# Building a two-helix face for the protein Rnk

Target, the RNA polymerase-binding protein Rnk from Cytophagales: MNTLIISRLDYQRLQQWIGRAKTDFNFSNNQTNEILRTVNEATLLDPADMPADVVTMNSRVRLTYPESNHTLEVQLVYPELANIEKKRISIFAPLAVAILGCRQGTLTKMNTPNGTVTIKIEEVIYQPEAAGHMAL

Starting binder, a 79-residue minibinder: SMPEAQLEALRELYERFRRLSDSLSEDDVLLFEIVAAGRAWNFDGFEEEADEETAEEFDRVFREFMEAVRRLKEELRRR

Modelled complex:
């Protein structure tokens, strides 16, 4: 199991969204439990100390699906900014939960009704922390 | 209700997929597939709250959506 790294700012924001999840955004226990496990198992760092190759909130990342060799670029966002046409996925989508806090080059798994899908973090293209965009 | 909201969210995603299908790249199609699979996973979390009609309709829409995804993938490979 890979060690996950989440900024203290992202941790605080995620806890607020998890607290609202069931009433405000119709999230299931499956979603809530997956996110809680991720954030509670992660190493927390201040935003300024985040390694540049970690997937953080608002990061843009390139993913590879080793089983099909397909590639996908997405940006992780909080729910209000989700827009599939702009490739912005909500943190509460299983894909986002699977990759948040992972380092570039690692493999992770996303849950689906038909089993798990393996995903490789091919490249962290944009990380707000590394770009100095700490207010995001 | 929450199960019905999940069904409507899937319908809206599928309608957007259909509307945009002529302009979607392989990457776009994969993203729609992944997001749709995620909604199916989330709907399983509402399984006890859904009545039979809502659950059956969700399954029907999801299967139709995945078939449309499969067909478009085949078309894009032939280009």
């Amino acid at each position: 199991m890979n060690t996950l790294i989440i900024s203290r700012l992202d941790y605080q924001r995620l806890q607020q969204w998890i607290g609202r999840a069931k009433t405000d955004f119709n999230f299931s226990n499956n979603q809530t439990n997956e996110i809680l496990r991720t954030v509670n198992e992660a190493t927390l760092l201040d935003p300024a100390d985040m390694p540049a190759d970690v997937v953080t909130m608002n990061s843009r990342v390139r993913l590879t699906y080793p089983e099909s060799n397909h590639t996908l670029e997405v940006q992780l966002v909080y729910p209000e900014l989700a827009n599939i046409e702009k490739k912005r996925i909500s943190i509460f989508a299983p894909l986002a939960v699977a990759i948040l806090g992972c380092r570039q080059g690692t493999l992770t798994k996303m849950n689906t009704p038909n089993g798990t899908v393996t995903i490789k973090i091919e490249e962290v293209i944009y990380q707000p922390e590394a770009a100095g965009h700490m207010a995001l | 209700s929450m199960p019905e909201a999940q069904l409507e969210a899937l319908r809206e995603l599928y309608e957007r997929f259909r509307r945009l299908s002529d302009s979607l790249s392989e990457d776009d199609v994969l993203l729609f597939e992944i997001v749709a699979a995620g909604r199916a996973w989330n709907f399983d979390g509402f399984e006890e709250e859904a009545d039979e009609e809502t659950a059956e309709e969700f399954d029907r829409v999801f299967r139709e959506f995945m078939e449309a995804v499969r067909r478009l993938k085949e078309e894009l490979r032939r280009r």

## The site

The target offers a mixed surface. Its strands present Tyr65, the run from His70 to Val74, Lys87, Ile89, Met110 and Asn111. A helix contributes Asn30, Gln31 and Glu34, with a polar loop at Asn26 to Ser28 beside it. Ile84 and Glu85 sit in another loop, and Pro94, Leu95, Thr112 and Pro113 complete the site.

The binder meets this with two helices. Helix 1 reaches Asn26, Ile84 and Glu85; helix 2 covers most of the rest. Every structure and every outcome here is computed, and nothing has been measured.

In each round, substitutions are made on the reference, which is the best design so far. The starting binder is the first reference.

## Round 1: valine 35 to leucine, glycine 38 to aspartate, tryptophan 41 to isoleucine

Together these three substitutions are predicted to be deleterious, and the reference stands. In the reference, the binder's Val35 touches the target's Ile84, Gly38 only grazes Pro94, and Trp41 covers Asn30, Glu34, Pro94, Asn111 and Thr112, with a hydrogen bond to Glu34. The variant's modelled pose is too uncertain to show new contacts. Perhaps isoleucine, with no polar group, suits the neighbouring Asn and Glu residues poorly.

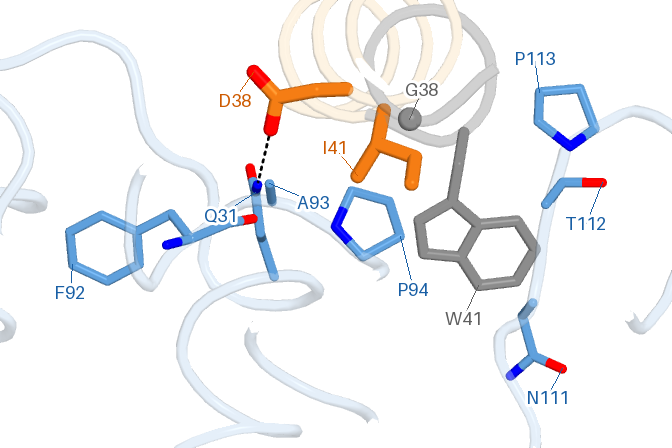
Binder substitutions tryptophan 41 to isoleucine and glycine 38 to aspartate near the target's Gln31, Pro94, Asn111 and Thr112, with old side chains gray, new ones orange and target residues blue. Only one of the repeated predictions is pictured each time, with dashes for its possible hydrogen bonds; some don't hold up in repeat predictions, and the text doesn't count them.

## Round 2: leucine 13 to tryptophan, aspartate 27 to leucine, tryptophan 41 to leucine, phenylalanine 46 to threonine

This set is inferior by the score, so the reference is unchanged. Before the change, the binder's Leu13 rests on the target's Ile84, Asp27 lightly meets Thr71 and Leu72, and Phe46 lies over Asn26, Phe27 and Ser28. Trp41 is as before. No reliable pose emerges for the variant, so the contacts cannot say which of the four matters most.

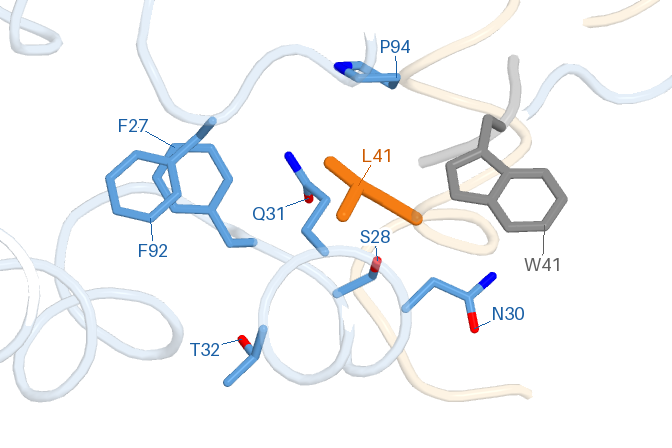
Tryptophan 41 to leucine, laid onto the earlier design's pose, near the target's Asn30, Gln31 and Pro94.

## Round 3: leucine 13 to glutamine

Alone, this substitution is expected to reduce affinity, and the reference stays. The binder's Leu13 sits on helix 1 against the target's Ile84, one greasy side chain on another. Glutamine is of similar size but polar, which probably makes it a poorer partner for isoleucine. The variant's own contacts are not resolved with confidence.

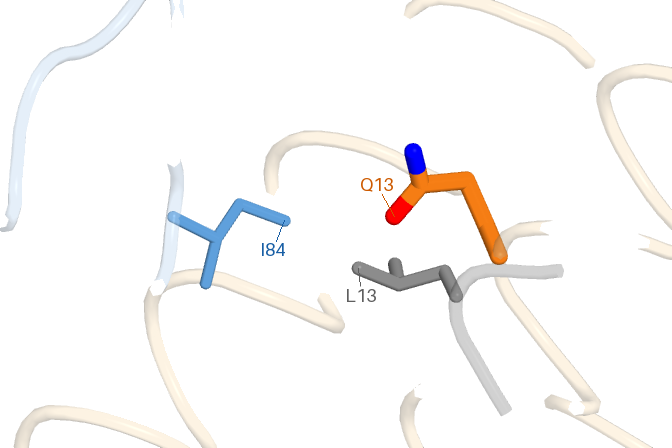
Leucine 13 to glutamine beside the target's Ile84.

## Round 4: phenylalanine 46 to aspartate

A large predicted gain follows, and the variant becomes the reference. Phe46 had lain against the target's Asn26, Phe27 and Ser28. The binder's Asp46 hydrogen-bonds to Ser28 and to the backbone of Asn29 and Asn30. Trp41 gives up its packing on Asn30 and Glu34, yet the balance is favorable. Since this is the only substitution, the gain belongs to it; a small charged group likely suits this polar loop better than a large aromatic ring.

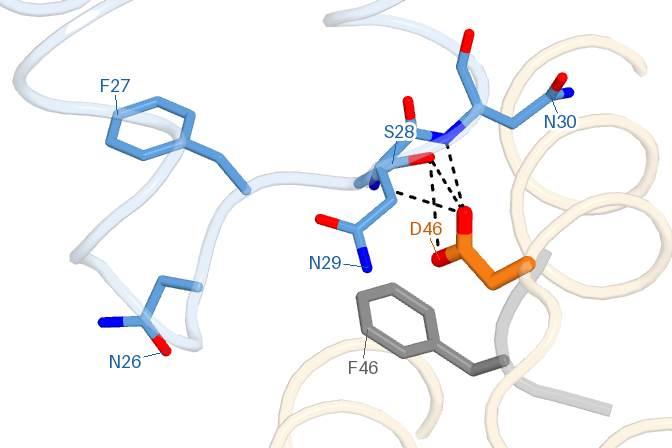
Phenylalanine 46 to aspartate at the target's Asn26, Phe27, Ser28, Asn29 and Asn30.

## Round 5: leucine 31 to isoleucine, glycine 38 to aspartate, tryptophan 41 to isoleucine

The score puts this variant far below the reference, which is kept. The binder's Leu31 lies amid the target's Leu72, Ile84 and Lys87, while Trp41 now covers Asn111, Thr112 and Pro113. The new pose is unsettled, so the contacts explain little. The substitutions at 38 and 41 also appear together in round 1, and neither has been tested alone.

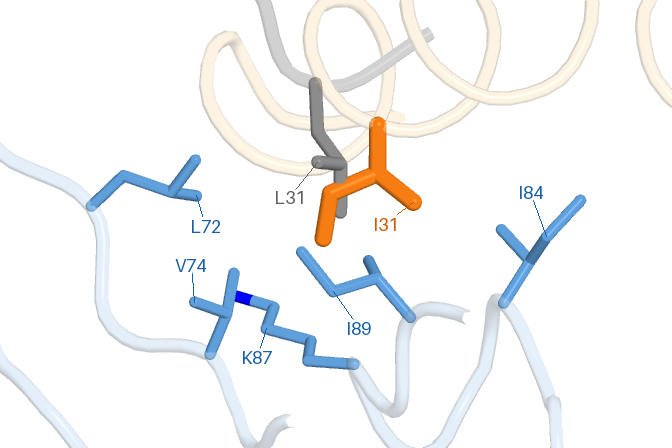
Leucine 31 to isoleucine among the target's Leu72, Val74, Ile84, Lys87 and Ile89.

## Round 6: glutamate 15 to arginine, aspartate 27 to glutamate, leucine 30 to phenylalanine

These three are predicted to strengthen binding, and all are carried forward. The binder's Asp27 had only brushed the target's His70, Thr71 and Leu72. Glu27 rests on Leu72, hydrogen-bonds to the backbone of Glu73 and forms a salt bridge with Lys87. Phe30 keeps leucine's neighbours, Tyr65, His70 and Leu72, and residue 15 has no lasting target contact either way. The longer acidic side chain may help by reaching Lys87, but the credit is shared.

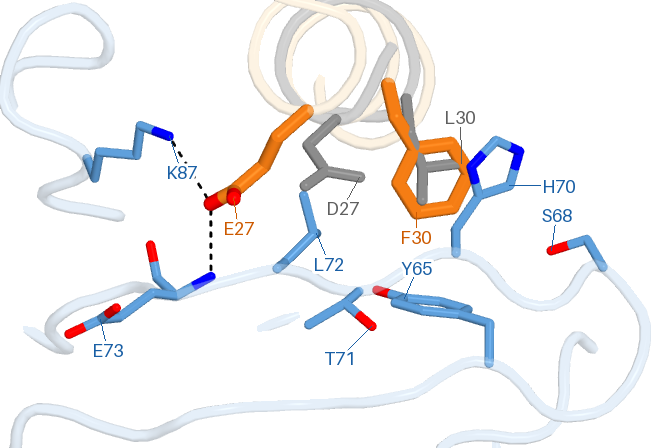
Leucine 30 to phenylalanine and aspartate 27 to glutamate near the target's Tyr65, His70, Leu72, Glu73 and Lys87.

## Round 7: tyrosine 14 to phenylalanine, tryptophan 41 to tyrosine, aspartate 44 to glutamine

The combination is predicted to be neutral, and the reference is retained. The binder's Trp41 makes a backbone hydrogen bond to the target's Asn30, a side-chain one to Glu34, and contacts from Pro94 to Pro113. Tyr41 bonds to Glu34 and Asn111 but covers only Asn111 and Thr112. Gln44 settles on Pro113, which Asp44 merely skims; residue 14 touches nothing. Less buried surface may be offset by the added polar contact.

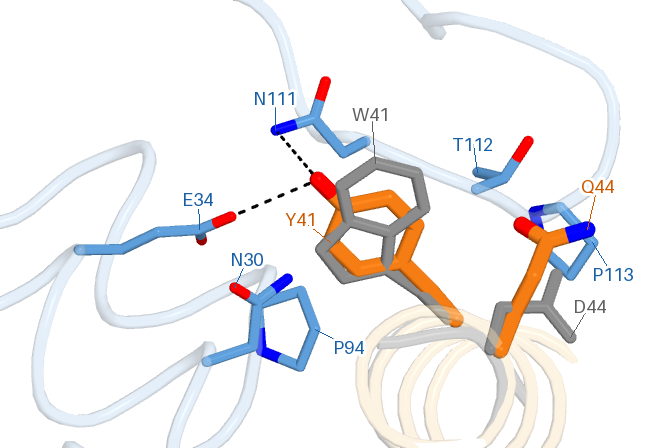
Tryptophan 41 to tyrosine and aspartate 44 to glutamine around the target's Asn30, Glu34, Pro94, Asn111 and Pro113.

## Round 8: arginine 19 to tyrosine, tryptophan 41 to arginine, aspartate 46 to leucine

Here the predicted loss is large, and the reference holds. The binder's Arg41 finds a salt bridge with the target's Glu34 and a hydrogen bond to the backbone of Asn111. Leu46, however, loses every contact that Asp46 made with Ser28 and Asn29. Residue 19 has no steady partner before or after. Leucine cannot hydrogen-bond to this polar loop through its side chain, which may be part of the cost, though the substitutions are not separated.

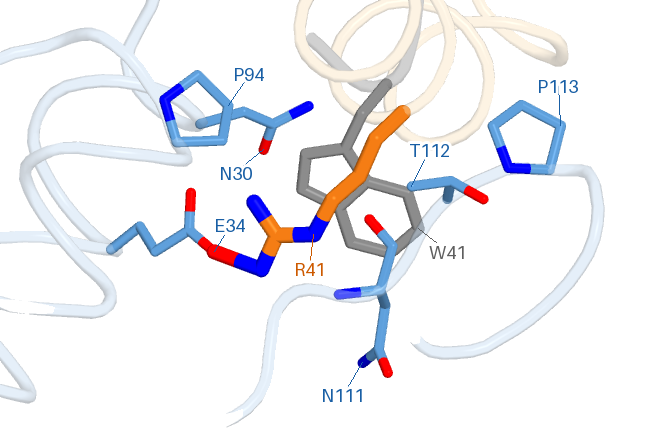
Tryptophan 41 to arginine near the target's Asn30, Glu34, Pro94, Asn111 and Thr112.

## Round 9: glutamate 27 to aspartate, phenylalanine 30 to leucine, leucine 31 to isoleucine

This trio is predicted to weaken binding severely, leaving the reference in place. It returns binder positions 27 and 30 to their starting residues and also alters Leu31, which lies on the target's Leu72, Ile84 and Lys87. The model settles on no clear pose. Aspartate's shorter side chain may fail to reach Lys87, but the loss belongs to the set.

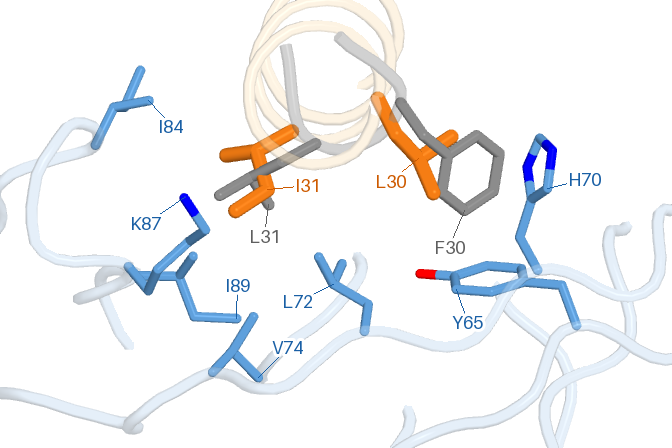
Leucine 31 to isoleucine and phenylalanine 30 to leucine near the target's Tyr65, His70, Leu72, Ile84 and Lys87.

## Round 10: leucine 13 to phenylalanine, glutamate 27 to glutamine, leucine 31 to isoleucine, isoleucine 34 to valine

By the score this variant is much inferior, and the reference survives. Many contacts persist: the binder's Phe13 meets the target's Ile84, Ile31 adds Ile89 to its neighbours, and Val34 keeps Leu95 and Met110. Gln27 still hydrogen-bonds to Lys87, but the salt bridge is gone, as is Trp41's bond to Glu34. Losing the negative charge opposite Lys87 is a plausible contributor, not a proven cause.

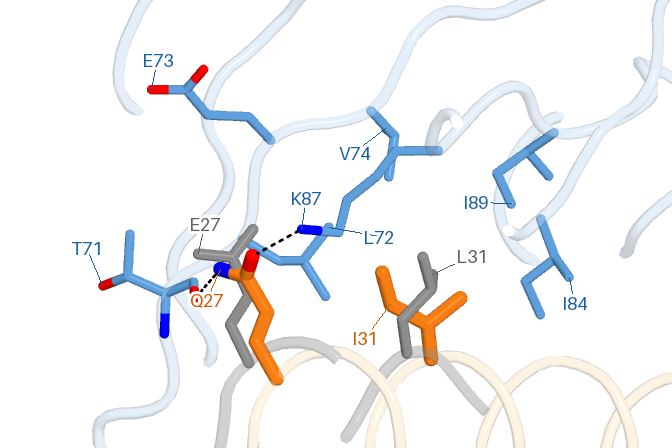
Leucine 31 to isoleucine and glutamate 27 to glutamine near the target's Thr71, Leu72, Glu73, Ile84 and Lys87.

## Round 11: glutamate 27 to phenylalanine, phenylalanine 30 to threonine, phenylalanine 32 to leucine, aspartate 46 to glutamate

The set is predicted to be strongly deleterious; the reference does not move. It disturbs the binder's Glu27 at the target's Lys87, Phe30 at Tyr65, His70 and Leu72, Phe32 at Ile84, and Asp46 at the polar loop. The new contacts cannot be read with confidence. One likely problem is that phenylalanine 27 has no charge to pair with Lys87.

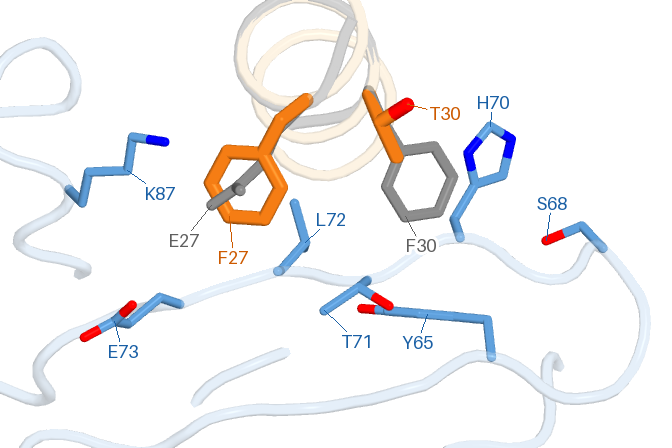
Phenylalanine 30 to threonine and glutamate 27 to phenylalanine, laid onto the earlier design's pose, near the target's Tyr65, His70, Leu72 and Lys87.

## Round 12: serine 1 to valine, aspartate 28 to glutamine, aspartate 46 to threonine

Affinity is expected to fall, and the reference remains. The binder's Asp28 gives up a salt bridge with the target's Lys87, and Gln28 finds no steady replacement. Thr46 keeps only Ser28, without the hydrogen bond to the backbone of Asn29. Met2 also loses Phe27 and Ser28, while residue 1 still just grazes Phe25. The loss fits the removal of two negative charges, whose shares are unknown.

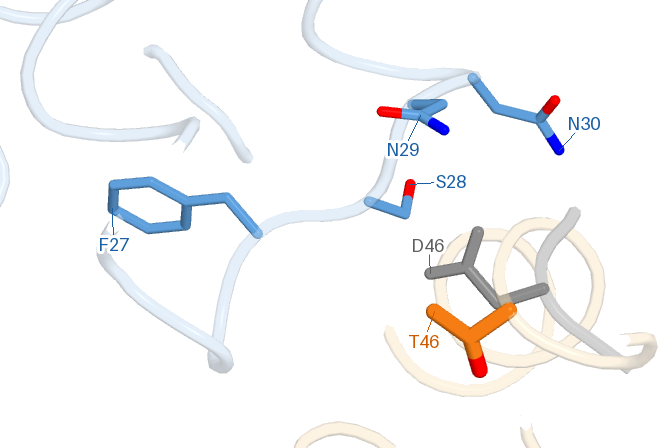
Aspartate 46 to threonine near the target's Phe27, Ser28, Asn29 and Asn30.

## Round 13: arginine 16 to leucine, leucine 20 to tyrosine, leucine 31 to isoleucine, aspartate 44 to glutamate

A predicted loss again leaves the reference as it was. The binder's Arg16 had a salt bridge with the target's Glu85; Leu16 only skims that residue and Ile84. Tyr20 gains a hydrogen bond to Glu85, Ile31 loses Ile84, and Glu44 has only slight contact with Asn30 and Pro113. The lost charge pairing at Glu85 may outweigh the new hydrogen bond.

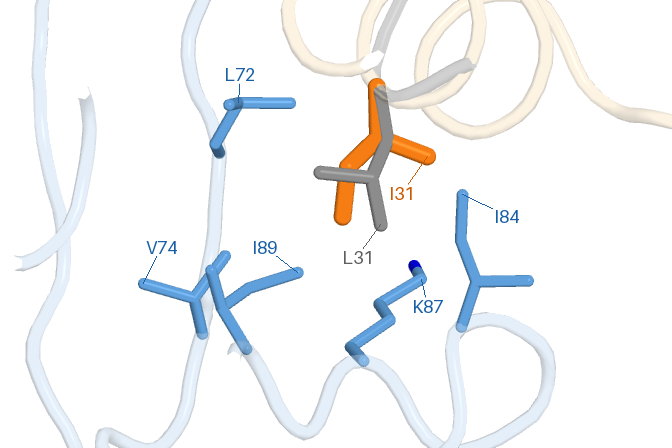
Leucine 31 to isoleucine near the target's Leu72, Val74, Ile84, Lys87 and Ile89.

## Round 14: leucine 31 to valine, alanine 40 to phenylalanine, asparagine 42 to threonine, aspartate 46 to threonine

The outcome is a large predicted loss, so nothing is carried forward. In the reference, the binder's Ala40 sits on the target's Pro113, Asn42 on Gln31 and Pro94, and Leu31 and Asp46 keep their usual places. The variant's pose is not dependable. Phenylalanine is far bulkier than alanine and might crowd Pro113, but the contacts cannot confirm it.

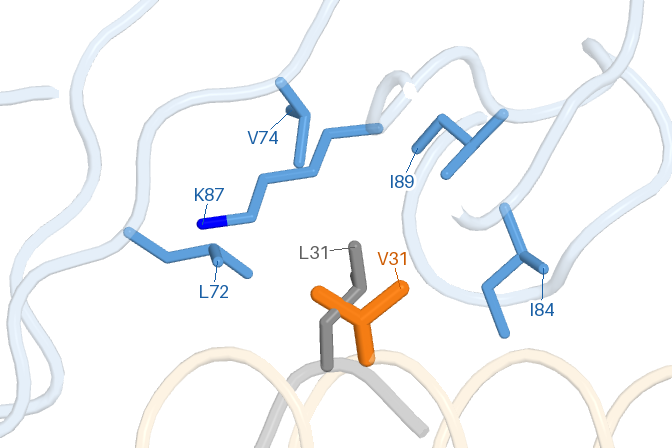
Leucine 31 to valine among the target's Leu72, Val74, Ile84, Lys87 and Ile89.

## Round 15: phenylalanine 30 to asparagine

This single substitution is predicted to be highly deleterious, and the reference stays. The binder's Phe30 lies on the target's Tyr65, His70 and Leu72. Asn30 loses Tyr65 and makes only faint contact with the other two, while Ile34 lets go of Leu95. A small polar side chain probably cannot replace the greasy, aromatic surface that phenylalanine provides.

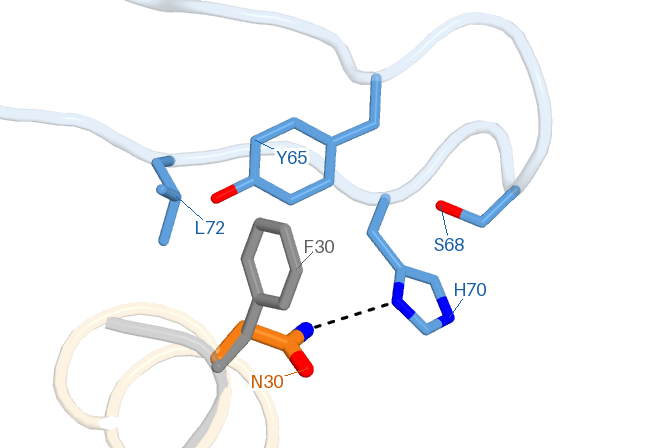
Phenylalanine 30 to asparagine near the target's Tyr65, Ser68, His70 and Leu72.

## Round 16: methionine 2 to proline, arginine 16 to isoleucine, tryptophan 41 to tyrosine, glutamate 47 to arginine

The variant is superior by the score, and all four substitutions enter the reference. The binder's Pro2 keeps only Phe25 of its earlier target contacts. Ile16 gives up the salt bridge with Glu85 but touches both Ile84 and Glu85, while Arg19 forms a salt bridge with Glu85 instead. Tyr41 hydrogen-bonds to Asn111 and covers less than tryptophan did; Arg47 reaches nothing. Arg19 may compensate for the charge lost at 16, though no single substitution earns the credit.

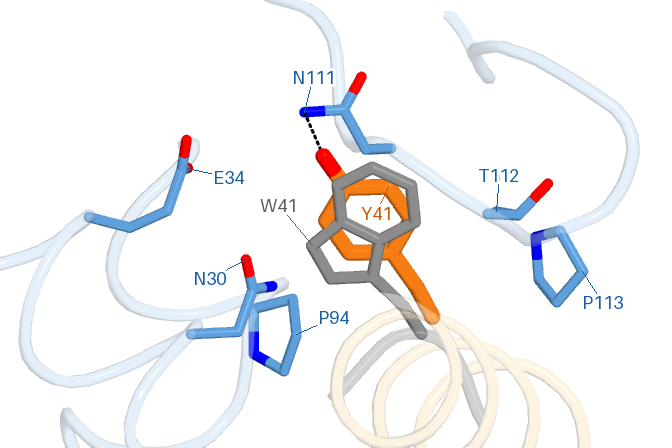
Tryptophan 41 to tyrosine near the target's Asn30, Glu34, Pro94, Asn111 and Thr112.

## Round 17: isoleucine 16 to leucine, leucine 20 to methionine, tyrosine 41 to aspartate

No real change in affinity is expected, and the reference is kept. The binder's Leu16 drops the target's Ile84 but holds Glu85, where Met20 also stays. Asp41 still lies on Asn111 and Thr112 without tyrosine's hydrogen bond. Elsewhere, Pro2 gains Asn26 and Ser28, while Arg19 loses its salt bridge with Glu85. These gains and losses may simply cancel.

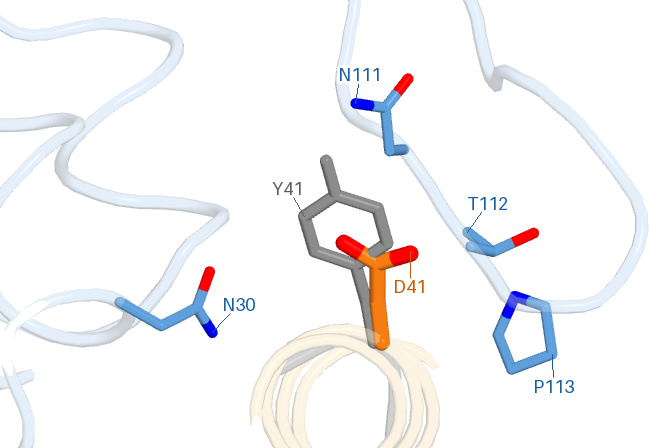
Tyrosine 41 to aspartate near the target's Asn30, Asn111, Thr112 and Pro113.

## Round 18: isoleucine 34 to valine, asparagine 42 to leucine, aspartate 44 to glutamine

Together these are predicted to be beneficial, and they join the reference. The binder's Val34 keeps the target's Leu95 and Met110. Leu42 holds Gln31 and Pro94, and its backbone now hydrogen-bonds to Asn30 where asparagine's side chain did. Gln44 rests on Pro113, and Pro2 gains Asn26, Phe27 and Ser28. Greasy leucine may suit Pro94 better than asparagine, but the three substitutions are not separated.

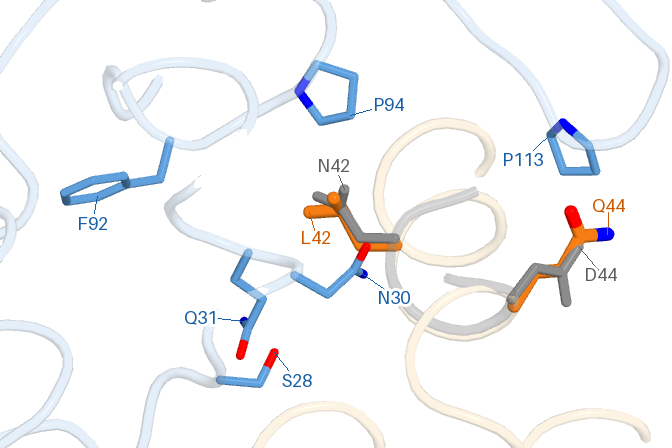
Asparagine 42 to leucine and aspartate 44 to glutamine near the target's Ser28, Asn30, Gln31, Pro94 and Pro113.

## Round 19: aspartate 28 to lysine, phenylalanine 30 to leucine, glycine 38 to phenylalanine

This set brings a large predicted loss, and the reference is untouched. The binder's Asp28 pairs with the target's Lys87, Phe30 covers Tyr65, His70 and Leu72, and Gly38 lightly meets Pro94 and Met110. The variant has no trustworthy pose. Lysine 28 would place positive charge near positive Lys87, a likely source of repulsion, though not necessarily the whole cause.

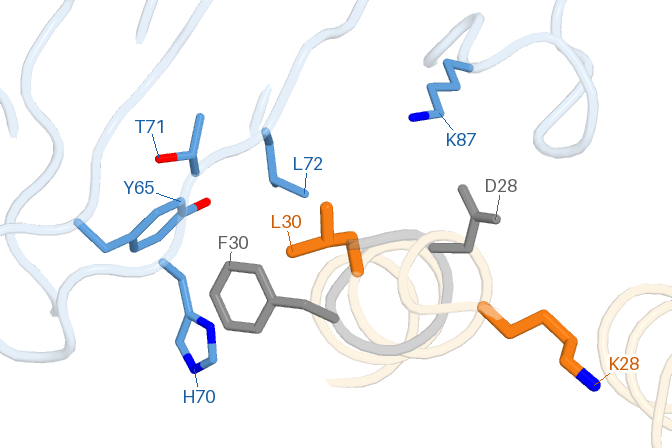
Phenylalanine 30 to leucine and aspartate 28 to lysine, laid onto the earlier design's pose, near the target's Tyr65, His70, Leu72 and Lys87.

## The final design

The best design is the reference from round 18, with a large predicted improvement over the starting binder.

Final binder: SPPEAQLEALRELYRIFRRLSDSLSEEDVFLFEVVAAGRAYLFQGDREEADEETAEEFDRVFREFMEAVRRLKEELRRR

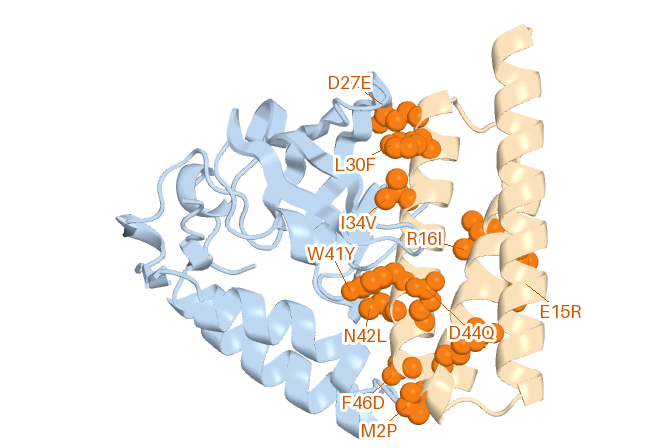
The whole final complex, with the target pale blue, the binder pale orange, and the side chains that differ from the start shown as orange spheres.

## What this target wants from a binder

The clearest lessons come from substitutions made alone. At binder position 46, facing the target's polar loop around Ser28, the predictions favor aspartate strongly over phenylalanine. Threonine, leucine and glutamate there appear only in losing sets. At position 30, they favor phenylalanine over asparagine against Tyr65, His70 and Leu72; leucine is less certain, since it was replaced or restored only in company. At position 13, leucine is favored over glutamine beside Ile84.

Lys87 appears to want negative charge. Glu27 and Asp28 both pair with it in the final model, and every set that removes either charge, or shortens Glu27, is predicted to lose. Glu85 can take a positive partner, supplied at first by Arg16 and finally by Arg19, with greasy contact from positions 16 and 20.

Leu31 fills the space among Leu72, Val74, Ile84 and Lys87. Isoleucine and valine there occur only in losing sets, so keeping leucine is prudent rather than proven. Position 34 accepts isoleucine or valine against Leu95 and Met110.

Position 41 is more forgiving. Tryptophan, tyrosine and aspartate all appear in designs that hold their rank near Asn111 and Thr112, whereas isoleucine, leucine and arginine appear only in losing sets. Nearby, leucine at 42 against Pro94 and glutamine at 44 against Pro113 belong to a favorable combination, with their separate shares unknown.

Overall, the predictions favor an acidic pair at Lys87, an aromatic residue over Tyr65 and His70, leucines near Ile84, and a small acid at the Ser28 loop. They advise against positive charge facing Lys87, a small polar residue at position 30, and greasy side chains at position 46.